The target is a cyclin-like domain-containing protein from Nosematidae.

Target sequence: MKIFKQVFHDITNINKKNIKLTIHKSAHRRKLLRWLYEVTRDFKYEQSTFGIAVYILDTYTQKYGFELNNYQLLGITSLFIAAKMEESKLKGINDYVQVTDCYVKEEEILLMERHIINIHSFDIVTPHFYLKSWHLEKMSKKLSLAEKRELLFSTFAYFLEMSTCKKSMYSIFLDGIKEAENILAGHQIPKDLQFYINNNRITRHIKSRLVINK

Starting binder: MSEEELREEIRNIREFYRDLREVYKRYYKKLIENYGKELWEQAYRNKLEYLDEEEREVIEEAKRRAEQ

Co-folded model of the target and the binder:
């Protein structure tokens, strides 16, 4: 664990050659994560399922390398695995094939699933979204519990997208809370966070209410 | 940071990791159900140990911030 935190800090001090490679990987990762988020919402899956999927695919690429040709397959398979852990009602494998416009085949997903599960280090992430609501009690009483959860899911998805290295679960939790509170206080919403706000029906309504009350 | 504020933050950290351990317990059960159990029991124990270490580090960081 100490090594993982050190790697994150050391990346900020890395030479320019590694910075260019990181930016290229980040652009493809951003595209994949935003697509997976849309799929997660379309399937009516929990935001925590998205968080688990992101952790699976990032852990895989960190340990076994980034490969663009299989990145969509890795992403959709990671969501397939995450849903088995988090969802009570699962979409069938054909639904996963269809959201790739059938570019990814059923047998490829099943083989990739077996590959991911059978690789050493079965450190498959739990979602930081399933935390007890002690902090939610202190957030604005103008929001229902469901509204608070969806707002936090959007800020957590944003911070998962912005991270190229794993932070502690508690740090990601605090960052998400702080950003949700900034939004409720009327602070400017970062452009990349607006994607997650706008692609969630509930958080879009929260944003609209804040504009009207200004 | 006051002594009361630090005490509350440490309580919040402990609650957070307590809840996270319960989530991992549920996920390990799901992994066994879906994929079999042979390698997962050790991975679960390793994960609990990792969470214990992370919790300690987060608490120590909170204490260091309170001393400033």
């Amino acid at each position: 664990m100490k090594i993982f935190k050190q790697v994150f800090h050391d990346i900020t001090n890395i030479n320019k050659k590694n910075i260019k490679l990181t930016i290229h990987k980040s652009a493809h990762r951003r595209k994949l994560l935003r697509w997976l988020y849309e799929v997660t919402r379309d399937f009516k899956y929990e935001q925590s399922t998205f968080g688990i999927a992101v952790y699976i695919l990032d852990t895989y690429t960190q340990k076994y390398g980034f490969e663009l040709n299989n990145y969509q397959l890795l992403g959709i398979t990671s969501l397939f695995i995450a849903a088995k852990m988090e969802e009570s009602k699962l979409k069938g494998i054909n639904d996963y094939v269809q959201v790739t416009d059938c570019y990814v085949k059923e047998e490829e997903i099943l083989l990739m699933e077996r590959h991911i599960i059978n690789i050493h280090s079965f450190d498959i992430v739990t979602p930081h979204f399933y935390l007890k609501s002690w902090h939610l009690e202190k957030m604005s009483k103008k929001l229902s519990l469901a509204e608070k959860r969806e707002l936090l899911f959007s800020t957590f998805a944003y911070f998962l997208e912005m991270s190229t290295c794993k932070k502690s679960m508690y740090s990601i939790f605090l960052d998400g809370i702080k950003e949700a509170e900034n939004i409720l206080a009327g602070h400017q919403i970062p452009k990349d966070l607006q994607f997650y706000i706008n692609n969630n029906r509930i958080t879009r309504h929260i944003k609209s209410r804040l504009v009207i009350n200004k | 940071m006051s002594e009361e504020e630090l005490r509350e933050e440490i309580r919040n950290i402990r609650e957070f990791y307590r809840d996270l351990r319960e989530v991992y317990k549920r996920y390990y059960k799901k992994l066994i159900e879906n994929y079999g159990k042979e390698l997962w029991e050790q991975a679960y124990r390793n994960k609990l140990e990792y969470l214990d270490e992370e919790e300690r580090e987060v608490i120590e960081e909170a204490k260091r911030r309170a001393e400033q």

All structures and outcomes here are computed, with no laboratory measurement behind them.

## Round 1: positions 40 and 47

With W40→I and K47→I, is predicted binding stronger or weaker than for the starting binder?

Prediction: Stronger. On the binder's second helix, I40 keeps the target's F122 but loses I117, and I47 trades a salt bridge with D123 for a light touch on I124 and V125. Binder L31, Y50 and L51 gain packing on target F122, V125 and M169, respectively. The helices may settle better against these hydrophobic residues, though neither change is tested alone. The pair becomes the baseline.

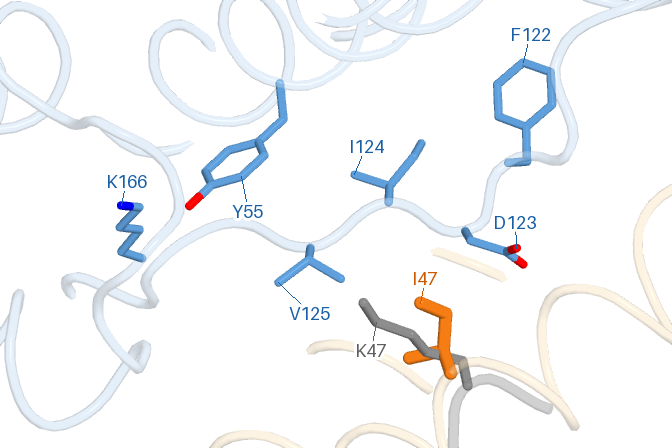
K47→I near target D123, I124 and V125, with the old side chain gray, the new one orange and target residues blue. These views use one predicted model apiece and draw its polar contacts as dashes; the text goes by what most predictions agree on, which may be fewer bonds.

## Round 2: position 30

Is the K30→R variant expected to be a poorer binder than the baseline?

Prediction: No, a better one. On the first helix, arginine keeps lysine's packing on target M85 and adds a hydrogen bond to the E87 backbone, plausibly through its longer reach. Binder N46 also gains a hydrogen bond to target D123. R30 is carried forward.

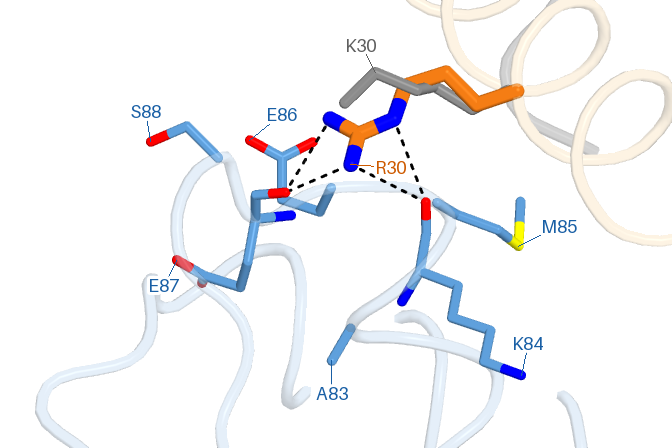
K30→R beside target M85 and E87.

## Round 3: positions 43 and 51

Do A43→Q and L51→Q weaken modelled binding?

Prediction: Yes, they do. Position 43 moves from the target's F122 to S121, and position 51 lets go of M169. The binder shifts, and its L20 also leaves M169. Polar glutamine probably suits these hydrophobic contacts poorly, but the two effects cannot be separated. The baseline stays.

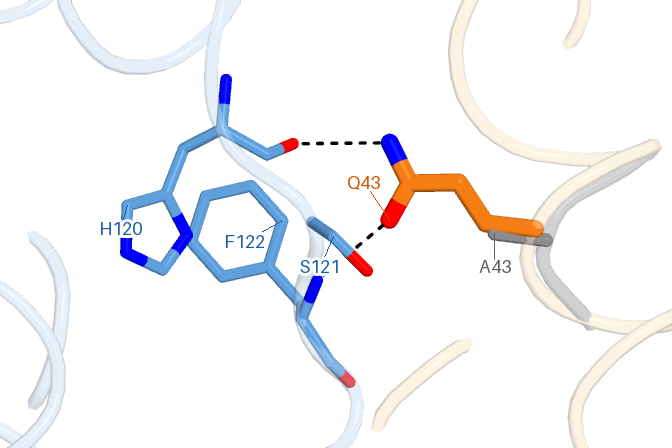
A43→Q near target S121 and F122, with the old binder laid onto the new pose.

## Round 4: positions 9 and 26

Does predicted binding get worse or better with E9→M and R26→M?

Prediction: Worse, most likely. Both sit on the first helix. Binder E9 packs against and hydrogen-bonds to target Y170, whereas M9 finds no lasting partner. R26 forms a salt bridge with target E86, which uncharged M26 only grazes. The binder moves, and either loss could be responsible. Both changes are dropped.

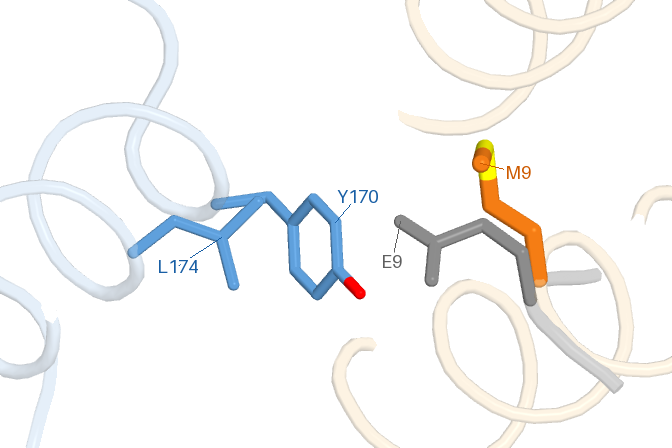
E9→M near target Y170 and L174.

## Round 5: position 58

Is binding modelled as stronger or weaker with V58→Y?

Prediction: Weaker. Valine on the second helix rests against the target's Y170, while tyrosine makes no consistent contact. The binder repositions, its E9 leaving Y170 and its F16 leaving M169. The ring is probably too bulky for this spot, and V58 stays.

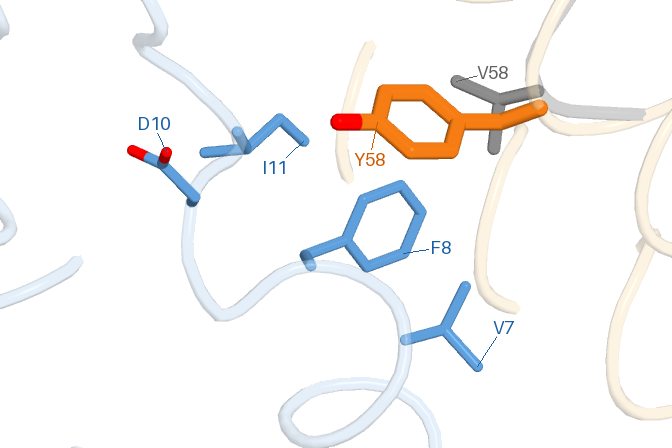
V58→Y near target V7, F8, D10 and I11, with the old binder laid onto the new pose.

## Round 6: position 54

Does E54→L make a poorer predicted binder than the baseline?

Prediction: Yes, a far poorer one. Binder E54 lies against target S168 and M169 and hydrogen-bonds to the M169 backbone. Leucine cannot make that bond and instead meets target F4 in a shifted pose, where binder E9 and Y17 lose Y170. This suggests that the glutamate anchors the second helix, and it is retained.

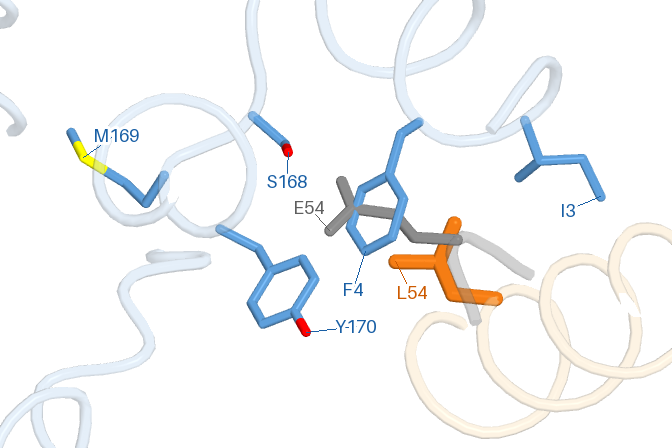
E54→L with target F4, S168 and M169.

## Round 7: positions 27 and 39

Are Y27→W and L39→K expected to weaken binding?

Prediction: No, they strengthen it. Tryptophan keeps tyrosine's packing on target I52, M85 and E86 and its hydrogen bond to E86, and the larger ring also reaches T126. Binder L39 has no regular partner, but K39 hydrogen-bonds to the target backbone at I117, N118 and H120. Its positive charge probably suits the carbonyls at this helix end. Either change could supply the gain, and both join the baseline.

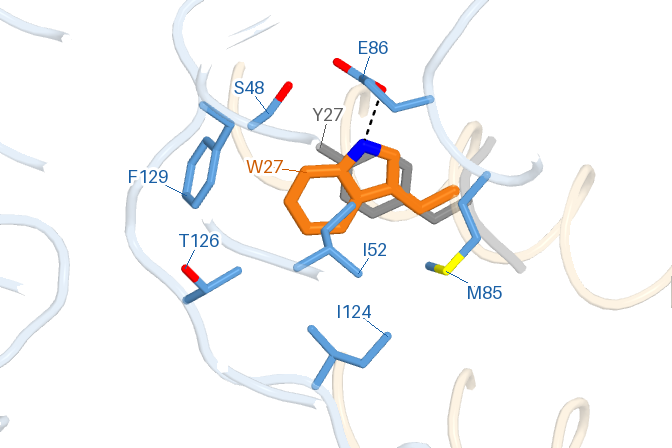
Y27→W among target I52, M85, E86 and T126.

## Round 8: position 27

Does modelled binding get worse or better with W27→R?

Prediction: Worse, most likely. Arginine still lies against target I52, M85 and E86 and forms a salt bridge with E86, but it loses T126. Binder N12 also leaves target W134. A broad ring seems to serve this partly hydrophobic site better than a flexible, charged chain, so W27 stays.

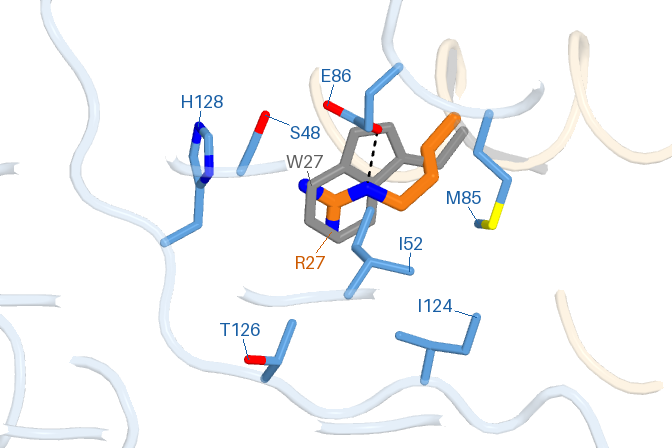
W27→R among target I52, M85, E86 and T126.

## Round 9: positions 9 and 49

With E9→D and E49→A, is predicted binding stronger or weaker?

Prediction: Neither; about equal. The shorter D9 loses the packing and hydrogen bond to target Y170, and position 49 has no stable contact either way. The E9 contact therefore looks dispensable, which tentatively points to R26→M as the cost in round 4. The baseline is unchanged.

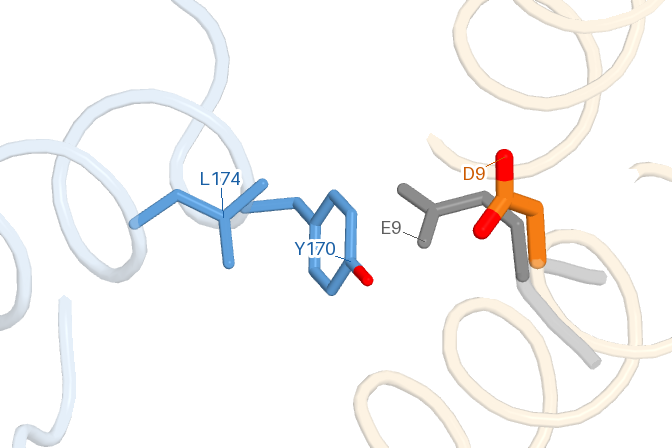
E9→D near target Y170 and L174.

## Round 10: position 26

Is the R26→K variant modelled as a poorer binder than the baseline?

Prediction: No, an equivalent one. Lysine preserves the salt bridge with target E86, packs against it and hydrogen-bonds to its backbone, while binder W27 loses its packing there. Either positive side chain appears to serve, and R26 remains.

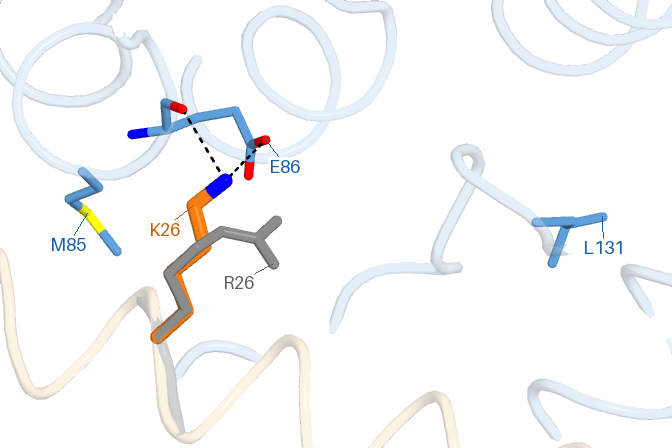
R26→K beside target M85 and E86.

## Round 11: positions 26 and 50

Do R26→K and Y50→F weaken predicted binding?

Prediction: No, it looks unaffected. Lysine again pairs with target E86, and phenylalanine rests on target V125 as tyrosine does. The hydroxyl at position 50 seems unnecessary. Neither change is adopted.

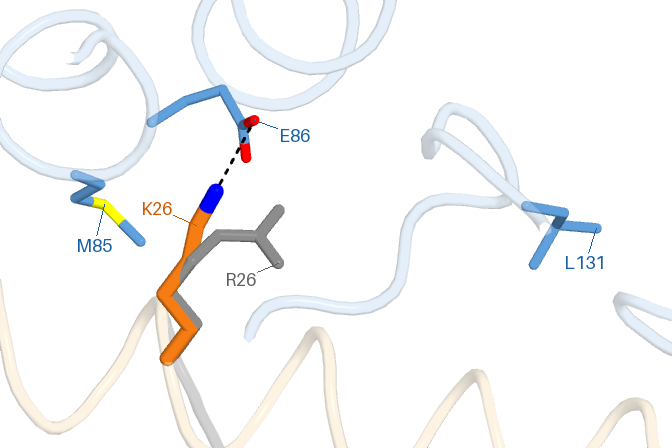
R26→K near target E86 and L131.

## Round 12: position 66

Should we expect worse or better binding with A66→V?

Prediction: Most likely neither. This position lies near the binder's C-terminus, away from the target with either side chain. Binder Y24 loses its packing on target I124 at no evident cost. The baseline keeps alanine.

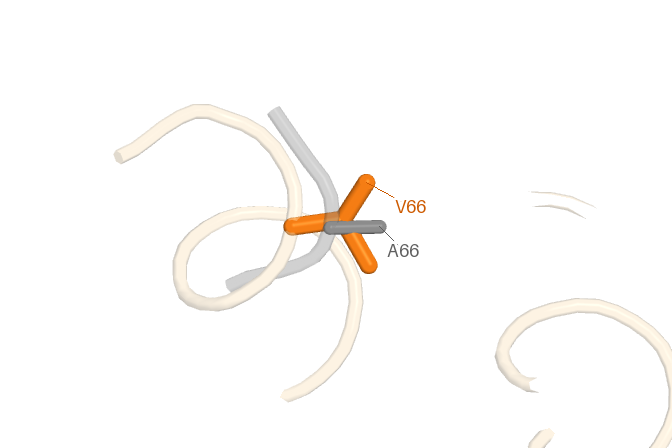
A66→V, with no target residue close enough to draw.

## Round 13: positions 15 and 42

Is computed binding stronger or weaker with E15→L and Q42→L?

Prediction: About the same. Binder E15 only brushes target W134, whereas leucine packs against it, and position 42 stays out of steady contact. The extra hydrophobic packing brings no clear benefit, so the baseline stands.

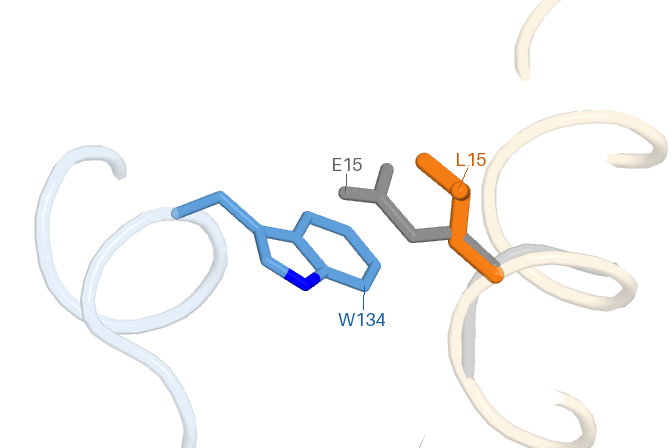
E15→L beside target W134.

## Round 14: positions 19 and 47

Do D19→E and I47→Q give a poorer predicted binder than the baseline?

Prediction: No, a comparable one. The longer E19 settles against target K132 and S133, where aspartate only skims K132. Q47 packs on target D123 and hydrogen-bonds to the I124 backbone. Meanwhile, binder Y24 loses its bond to the target's T126 backbone and L51 leaves M169, so gains and losses may cancel. Neither change is kept.

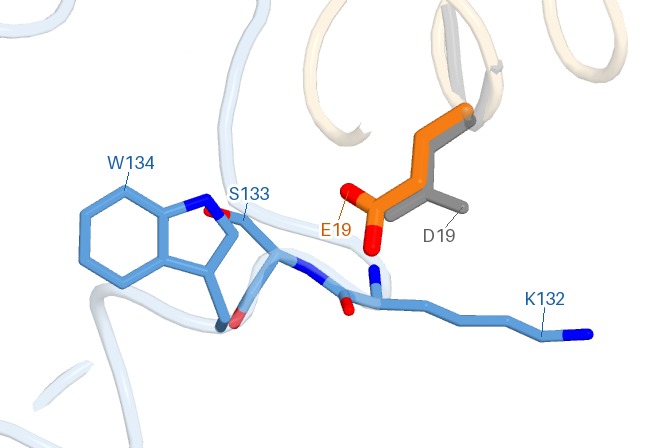
D19→E near target K132 and S133.

## Round 15: positions 28 and 54

Do Y28→F and E54→D weaken modelled binding?

Prediction: Yes, by a wide margin. Without its hydroxyl, position 28 loses hydrogen bonds to the target backbone at F122 and I124. D54 keeps the negative charge but loses S168 and the bond to the M169 backbone, perhaps because it is too short. The binder shifts, and its E9 and I13 leave target Y170. Round 6 suggests that losing E54 could suffice, so the share due to Y28→F is unknown. Both are discarded.

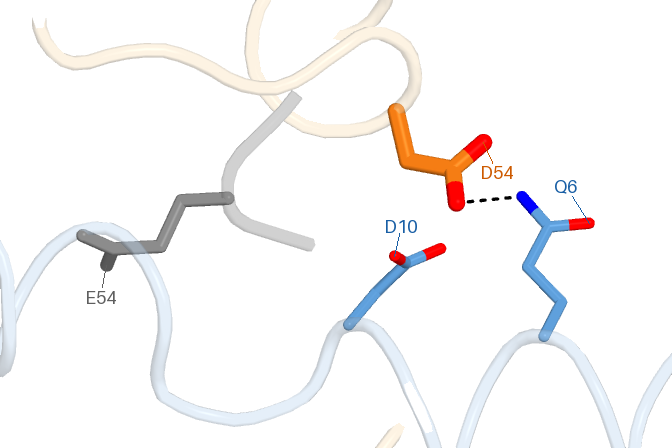
E54→D near target Q6 and D10, with the old binder laid onto the new pose.

## Round 16: position 17

Does predicted binding get worse or better with Y17→M?

Prediction: Much worse, most likely. Binder Y17 packs against the target's Y170. Methionine instead meets target I11 in a displaced pose, and binder E9 and I13 also lose Y170. Ring-to-ring packing probably helps hold the first helix in place, and Y17 stays.

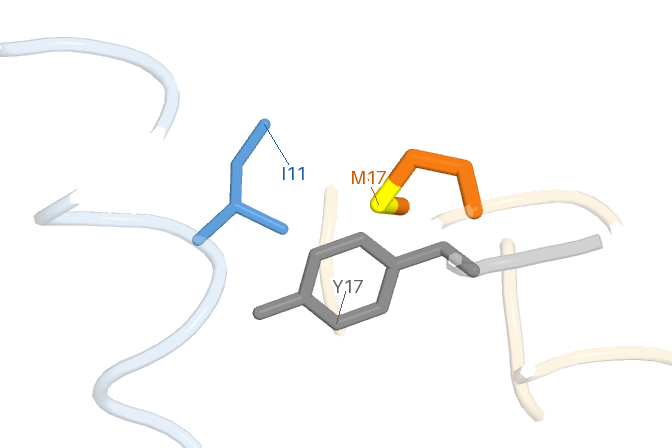
Y17→M near target I11, with the old binder laid onto the new pose.

## Round 17: position 49

With E49→D, is expected binding stronger or weaker?

Prediction: Neither; about equal. Neither acidic side chain holds a contact with the target, matching alanine in round 9. Binder Y50 picks up target I19 without apparent benefit. The baseline is unchanged.

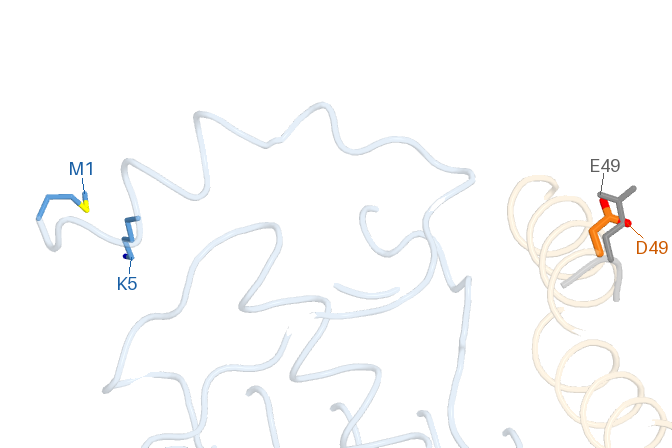
E49→D near target M1 and K5.

## What the target wants

The best design is the baseline from round 7, carrying Y27→W, K30→R, L39→K, W40→I and K47→I. It is predicted to bind far better than the starting binder, with a confidently modelled interface.

Final binder: MSEEELREEIRNIREFYRDLREVYKRWYKRLIENYGKEKIEQAYRNILEYLDEEEREVIEEAKRRAEQ

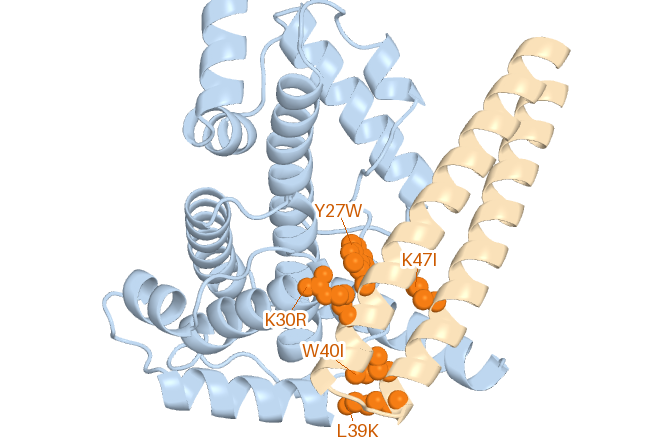
The final complex, with the target pale blue, the binder pale orange and side chains that differ from the start as orange spheres.

Around target S168, M169 and Y170, the predictions favor an aromatic ring at binder position 17, a compact valine at 58 and a glutamate at 54 that reaches the backbone. Binder I13, F16, L20 and L51 supply the surrounding hydrophobic packing.

Near target M85 and E86, they favor a large aromatic at binder position 27, arginine at 30 and, more tentatively, a positive charge at 26. Along target I117 to V125, the best design uses K39 and Y28 for backbone hydrogen bonds, L31 and Y50 for packing, and isoleucines at 40 and 47, although their individual contributions are unresolved.

The predictions argue most strongly against leucine at binder position 54, methionine at 17, and Y28→F paired with E54→D. They also disfavor tyrosine at 58, arginine at 27, glutamines at both 43 and 51, and methionines at both 9 and 26. The changes tried at 15, 19, 42, 49, 50 and 66 appear tolerated but offer no predicted gain.